Notebook: nanobody mutants against a HigA family antitoxin

The target was the HigA family addiction module antitoxin from Rosenbergiella epipactidis, and the binder was a nanobody of 125 residues, numbered sequentially along the chain.

Target sequence: MSVMRNTPHPGRYIEEERAYLDISVQELANALGVPTIEITQLIEERISLTPDMARRLANVIGSTPEMWMRLNHSHRSKRT
Starting nanobody: QVQLVESGGGSVQAGGSLRLSCAASGKTVSDLNWGWFRQAPGKEREGVAALLPVFGKGYYADSVKGRFTVSLDNAKNTVYLQMNSLKPEDTALYYCAAQGPPTVAPLGVGSYDYWGQGTQVTVSA

Folding the sequences together gives this model.
């Protein structure tokens, strides 16, 4: 049995974890070693996740680079 | 590969203070995320404090907020839990725990793979 669902953009998971950890977008961007605008654009769902960002996210807020990229593909491959 | 040794436990009267230490070997303390947990007899182990050095951020259970402070000392490769205004309800075996980044739930027992042996804290009325 399989469940088909629209998954949220990876930016939603980034924002949820940022809020849970109670850190600012700037603090998250600094920890990731990237410009603040890149995190803002991900959270606003304006850009897709890159493999480099997936690696950085895994190192800083968890999961694996593969899981982050899977969320990105699942979002882009919308199904019902 | 990471070894953790707690110390600083003991008996104290209510209102008193203790500082627990967690000496680490095998890794620099600023390279890890840290949790302090406690377990009273017959109860589940619960998270009381955490420190995520990459954010410079401490996290605390509501029951200890304002009374407990977590910190680290890179020179001694040691993490501390300062416990002030102690209450009999704080009586428990206290553990330090560590994990390489990341930590999704800073106060969650499942977020940590490395554990110390525990140090007893007893607070008398």
């Amino acid at each position: 049995m399989s469940v088909m669902r629209n998954t949220p953009h990876p930016g939603r998971y980034i924002e949820e974890e940022r809020a849970y950890l109670d850190i600012s977008v700037q603090e998250l961007a600094n920890a990731l070693g990237v410009p603040t605008i890149e995190i803002t654009q991900l959270i606003e769902e304006r850009i897709s996740l890159t493999p480099d960002m997936a690696r950085r996210l895994a190192n800083v807020i968890g999961s694996t680079p593969e899981m982050w990229m899977r969320l990105n593909h699942s979002h882009r491959s919308k199904r019902t | 590969q990471v070894q953790l040794v707690e110390s600083g436990g003991g008996s104290v009267q209510a209102g008193g203070s203790l500082r627990l230490s967690c000496a680490a070997s095998g890794k620099t303390v600023s390279d890890l995320n840290w949790g302090w947990f406690r377990q009273a007899p017959g109860k589940e182990r619960e998270g009381v404090a955490a420190l995520l050095p990459v954010f410079g951020k401490g996290y605390y259970a509501d029951s200890v907020k304002g009374r407990f402070t977590v910190s680290l000392d890179n020179a001694k490769n040691t993490v501390y839990l300062q416990m002030n205004s102690l209450k009999p309800e704080d009586t428990a075996l206290y553990y330090c725990a560590a994990q390489g980044p990341p930590t999704v739930a800073p106060l969650g027992v499942g977020s940590y793979d490395y554990w110390g042996q525990g140090t007893q804290v007893t607070v008398s009325a």

Structures and changes in binding were all computed, judged by how favorably a structure prediction model rated the interface, and nothing was tested in the lab.

The first mutant combined P101A and V104H, both in CDR3 of the starting nanobody, which served as the first reference. The model could not place that nanobody reliably on the target, so neither old residue had a dependable contact. The mutant ranked level with the reference, which was kept. It had no reliable placement either, so the contacts cannot say why a smaller residue at 101 and a polar ring at 104 made so little difference.

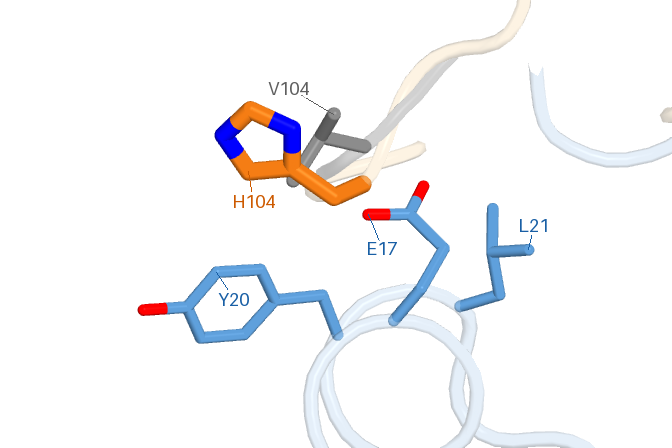
Close-up of V104H, with the old binder laid onto the new pose; the old side chain is gray, the new one orange, and target residues E17, Y20 and L21 blue. Throughout, dashed lines are the polar contacts of just the one model drawn; only those that persist from model to model count as bonds in the text.

The next mutant paired F55L in CDR2 with A105D in CDR3. Neither F55 nor A105 had a dependable contact in the reference. The pair ranked worse, and the reference stayed. There was still no trustworthy pose to read. F55L gives up an aromatic ring and A105D adds a negative charge, and either loss of character could have contributed.

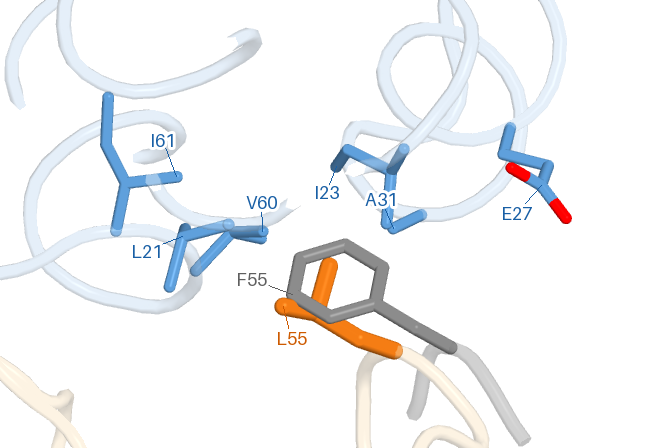
Close-up of F55L, with target residues L21, I23, E27, A31, V60 and I61.

Y59F in CDR2 was then tried with P101S in CDR3, again starting from residues whose contacts were unresolved. This mutant underperformed the reference in silico and was dropped. The new side chains could not be placed with confidence. Y59F removes only a hydroxyl, so a lost polar contact is one possible reason, though P101S changed at the same time.

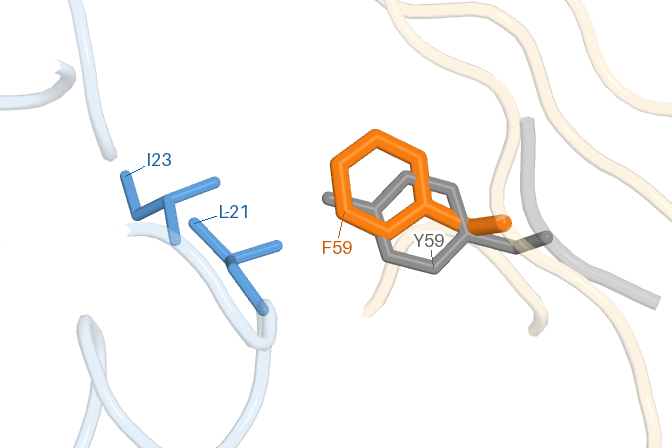
Close-up of Y59F, with target residues L21 and I23.

Four edits went into the following mutant: F55L and Y59W in CDR2, P101Y and T103V in CDR3. No contact of the old residues was known with confidence. The set was expected to hurt binding, and the reference was unchanged. With the pose still unresolved, the result cannot be assigned to any one edit; the swaps at 55 and 59 both altered aromatic side chains.

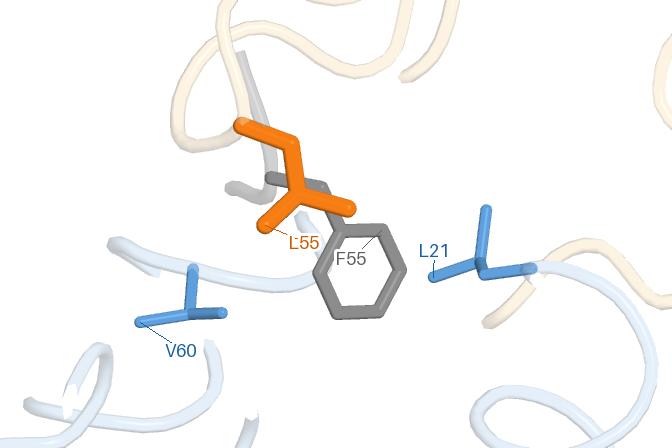
Close-up of F55L, with the old binder laid onto the new pose and target residues L21 and V60.

F55L came next with P102I in CDR3, where a rigid proline gave way to a bulky, greasy side chain. Both old residues lacked a reliable placement. The mutant ranked worse than the reference and was not kept. No contacts emerged to explain it, but loss of the ring at 55 may again have mattered.

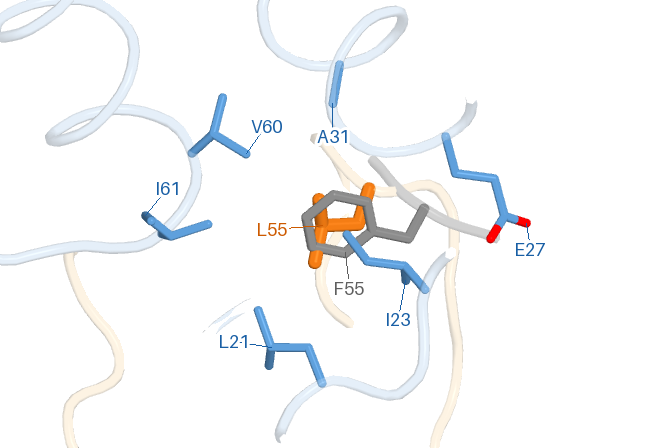
Close-up of F55L, with target residues L21, I23, E27, A31, V60 and I61.

V54I in CDR2 and P106L in CDR3 were combined next, replacing two residues with no dependable contacts. This mutant outperformed the reference in silico, and both edits were carried forward. A readable interface now appeared: I54 lay against target A31 and V60, while L106 nestled against target Y20 and L21 and its backbone hydrogen-bonded to Y20. The likely reason is that both new side chains offer flexible, greasy surface to a largely nonpolar patch.

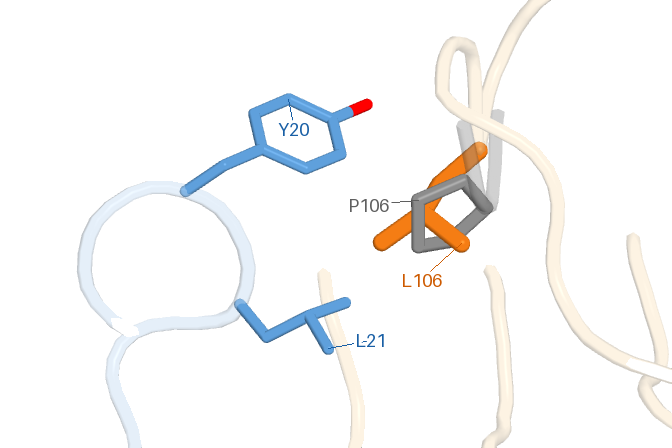
Close-up of P106L, with target residues Y20 and L21.

On this new reference, Y59F was paired with V104N. The side chain of Y59 had hydrogen-bonded to the backbone of target L21 and rested against that residue; V104 had made a backbone hydrogen bond to target Y20. The mutant ranked far worse, so the reference stood. The reliable pose disappeared. Phenylalanine has no hydroxyl with which to keep the bond to L21, a probable part of the loss, but V104N also introduced a polar side chain.

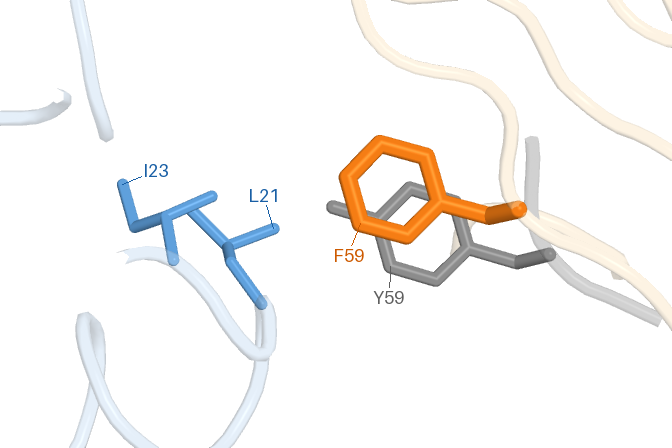
Close-up of Y59F, with target residues L21 and I23.

P102G and T103V, neighbors in CDR3, were changed together. P102 had rested on target V60 and I61, and T103 had only a marginal contact with target E17. The double mutant ranked better and became the reference. G102 now formed a backbone-to-backbone hydrogen bond with target N59, and V103 sat against target L21. Glycine's small size probably allowed the close backbone approach, while valine's nonpolar side chain suited leucine.

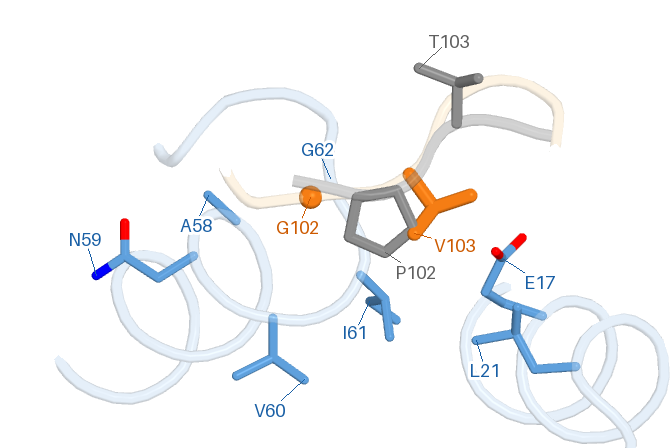
Close-up of P102G and T103V, with target residues E17, L21, A58, N59, V60, I61 and G62.

The next mutant carried G100S and P101H at the start of the same CDR3 stretch. G100 had no lasting contact with the target, and P101 only grazed N59. Binding was expected to improve, and both edits were kept. Yet S100 merely brushed N59, and H101 did little more against A58 and N59. Clearer gains lay elsewhere: K57 hydrogen-bonded to the backbone of target D22, G102 added a backbone pairing with A58, and V104 met G62, although I54 lost V60. The small direct contacts do not account for the gain; a slight resettling of the loops may.

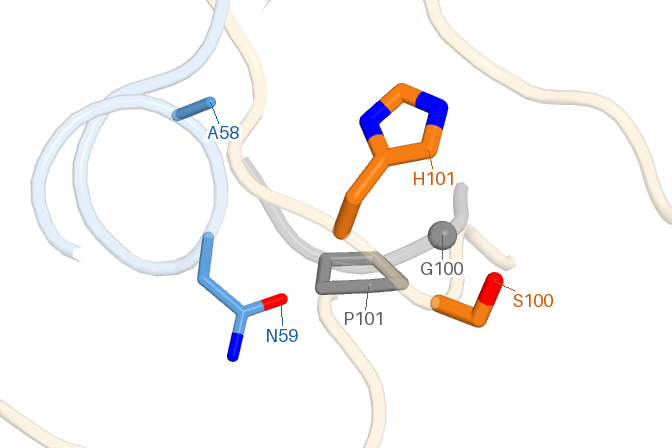
Close-up of P101H and G100S, with target residues A58 and N59.

K57L in CDR2 was joined by A105H in CDR3. K57 had hydrogen-bonded to the backbone of target D22, lain against that residue and formed a salt bridge with its acidic side chain; A105 had touched target Y20 only lightly. The mutant ranked far worse, leaving the reference in place. No dependable pose remained. Leucine cannot supply the positive charge that had paired with D22, a plausible cause, though A105H also added bulk.

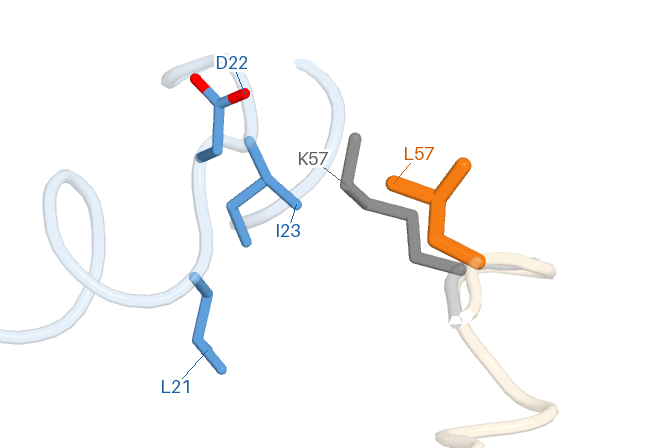
Close-up of K57L, with target residues L21, D22 and I23.

G102Q and A105I put larger side chains into CDR3. G102 had paired backbone to backbone with target A58 and N59, and A105 had skimmed Y20. In silico, the mutant fell far below the reference and was discarded. Q102 now lay against target G62 and both backbone pairings were gone, while I105 still only skimmed Y20. I54 regained V60 and F55 met L21, but V104 lost G62. Glutamine's bulk was probably incompatible with the close approach that glycine had allowed.

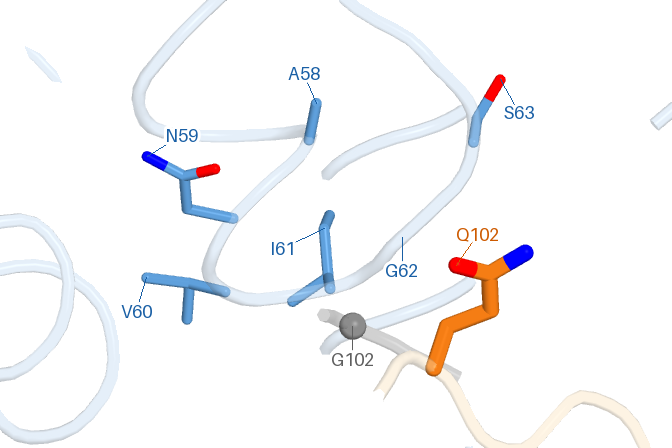
Close-up of G102Q, with target residues A58, N59, V60, I61, G62 and S63.

Another mutant took four edits: I54Y and K57H in CDR2, H101Q and L106I in CDR3. I54 had packed against target A31, K57 had held D22 by hydrogen bond and charge, H101 had grazed A58 and N59, and L106 had covered Y20 and L21 with a backbone hydrogen bond to Y20. The combination ranked far worse, and the reference remained. All of these contacts lost their reliable placement. Histidine is a weaker source of positive charge than lysine, which may have cost the link to D22, but the four effects cannot be separated.

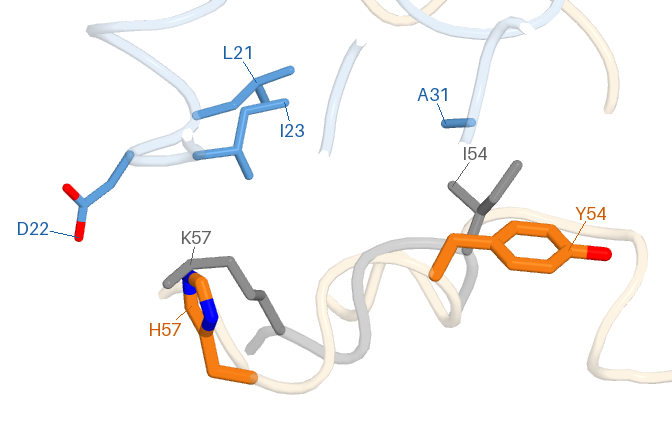
Close-up of K57H and I54Y, with the variant laid onto the earlier design's pose and target residues L21, D22, I23 and A31.

I54V was next combined with H101A, V103T and V104H. In the reference, I54 rested on target A31, H101 grazed A58 and N59, V103 lightly met I61 and G62, and V104 packed against G62. The mutant ranked worse and was not adopted, even though several contacts were new. T103 hydrogen-bonded to E17 and, through both side chain and backbone, to the backbone of I61, while also packing on L21 and I61. V54 kept A31, A101 lay against N59, F55 reached L21, and H104 only grazed E17. Against this, G102 lost its backbone pairings with A58 and N59, which the new polar contacts perhaps failed to repay.

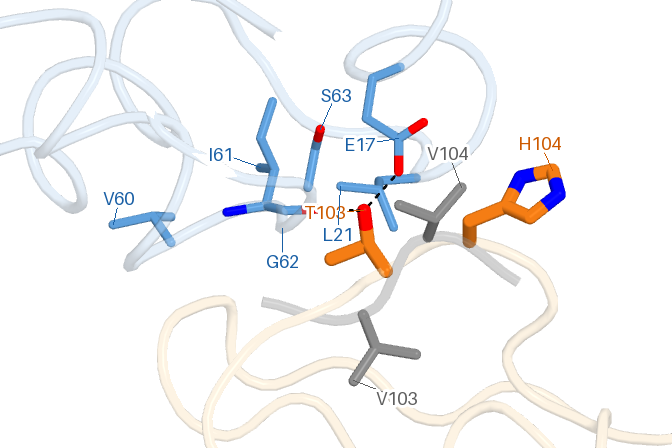
Close-up of V103T and V104H, with target residues E17, L21, V60, I61, G62 and S63.

F55I and Y59V tested two CDR2 positions together. F55 had filled a greasy area formed by target I23, L28, A31 and V60; Y59 had packed on L21 and hydrogen-bonded to its backbone. The pair was expected to hurt binding badly, and the reference was retained. The confident pose vanished. Both edits removed an aromatic ring, and valine also lacks tyrosine's hydroxyl, so lost coverage and a lost hydrogen bond are likely reasons.

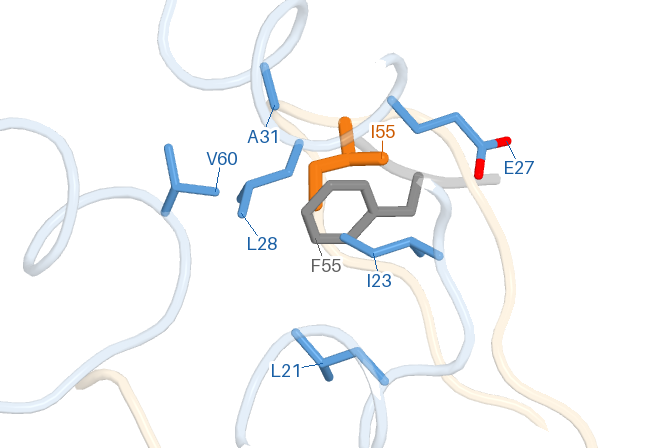
Close-up of F55I, with target residues L21, I23, E27, L28, A31 and V60.

Four edits then came together: G56D and K57R in CDR2, V104M and L107F in CDR3. K57 held D22 as before and V104 packed on G62, while G56 and L107 had no lasting target contact. This mutant ranked better, and all four edits entered the reference. R57 kept the hydrogen bond to the D22 backbone but moved its salt bridge to target E27. M104 covered E17, G62 and S63, F107 lightly touched Y20, and L52 now met L21; D56 still touched nothing. Methionine's longer, greasy side chain probably explains the wider coverage at 104, though the gain belongs to the set.

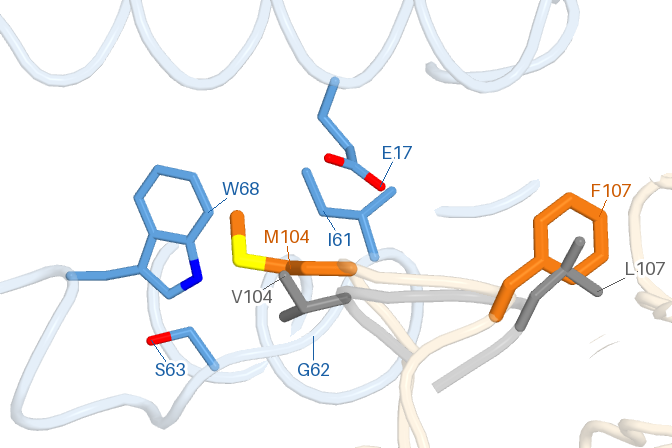
Close-up of V104M and L107F, with target residues E17, I61, G62, S63 and W68.

A105E and S111A followed, both in CDR3. A105 had touched Y20 faintly, and S111 had no lasting contact with the target. The mutant ranked far worse, and the reference was kept. Neither new residue made a lasting contact, the binder shifted on the target, and M104 lost G62. The contacts explain only part of so large a drop; replacing small alanine with a larger, charged residue may have disturbed the fit.

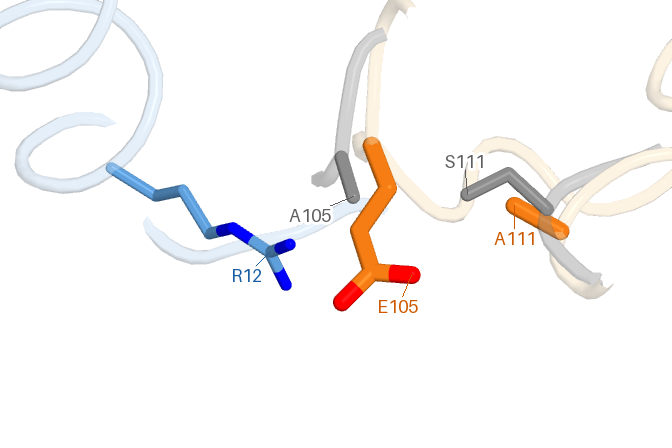
Close-up of A105E and S111A, with the old binder laid onto the new pose and target residue R12.

F55Y and R57S returned to CDR2. F55 had packed on target I23, L28, A31 and V60, and R57 had hydrogen-bonded to the D22 backbone and bridged to E27. The mutant ranked far worse than the reference, which stood unchanged. No reliable pose survived. Serine is short and uncharged, so it could not replace arginine's salt bridge, and tyrosine's added hydroxyl may have suited the greasy surroundings of 55 poorly.

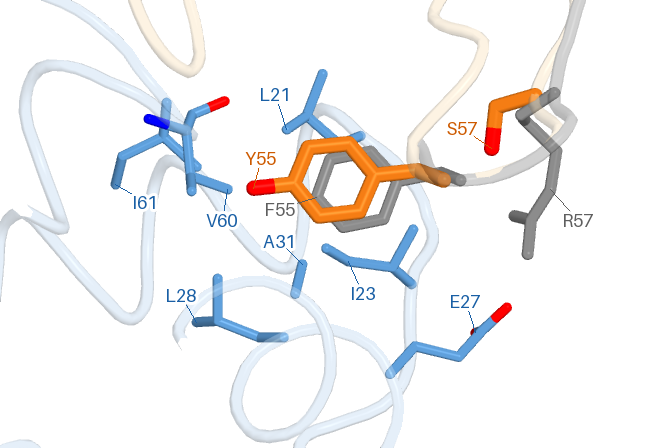
Close-up of F55Y and R57S, with the variant laid onto the earlier design's pose and target residues L21, I23, E27, L28, A31, V60 and I61.

That left the G56D, K57R, V104M and L107F mutant as the overall best. It also carried V54I, P106L, P102G, T103V, G100S and P101H, and ranked far better than the starting nanobody in silico, with moderate confidence in its modelled interface.

Final nanobody: QVQLVESGGGSVQAGGSLRLSCAASGKTVSDLNWGWFRQAPGKEREGVAALLPIFDRGYYADSVKGRFTVSLDNAKNTVYLQMNSLKPEDTALYYCAAQSHGVMALFGVGSYDYWGQGTQVTVSA

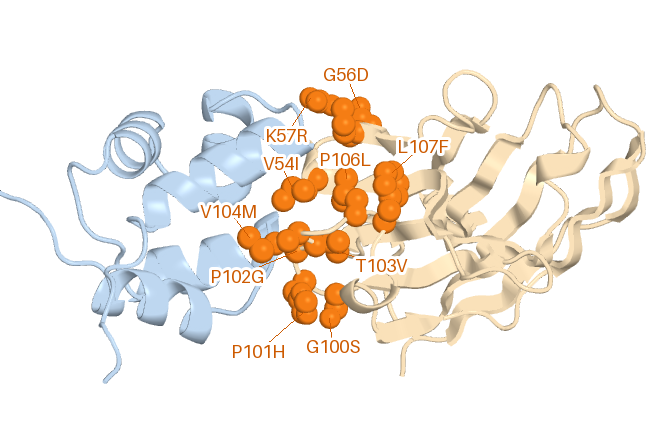
The whole final complex, with the target pale blue, the binder pale orange, and the side chains that differ from the start shown as orange spheres.

For this target, the predictions favor a greasy CDR2 surface flanked by a positive charge, and a CDR3 that comes close enough for backbone pairing. At binder position 55, phenylalanine suits the patch of target I23, L28, A31 and V60; leucine, isoleucine and tyrosine all appeared in mutants that ranked lower. Tyrosine at 59 offers both a ring and a hydroxyl to L21, and phenylalanine, tryptophan and valine fared no better there. Position 57 wants lysine or arginine near acidic D22 and E27, not leucine, histidine or serine. Isoleucine at 54 and leucine at 106 supply nonpolar contact with A31 and with Y20 and L21. Glycine at 102 appears to suit the backbone of A58 and N59, where bulk is best avoided. Methionine at 104 covers E17, G62 and S63, while asparagine there accompanied a large loss. At 105, small alanine is the safer choice over charged or bulky residues, even though it touches little. Since every mutant combined edits, these preferences remain tentative for any single position.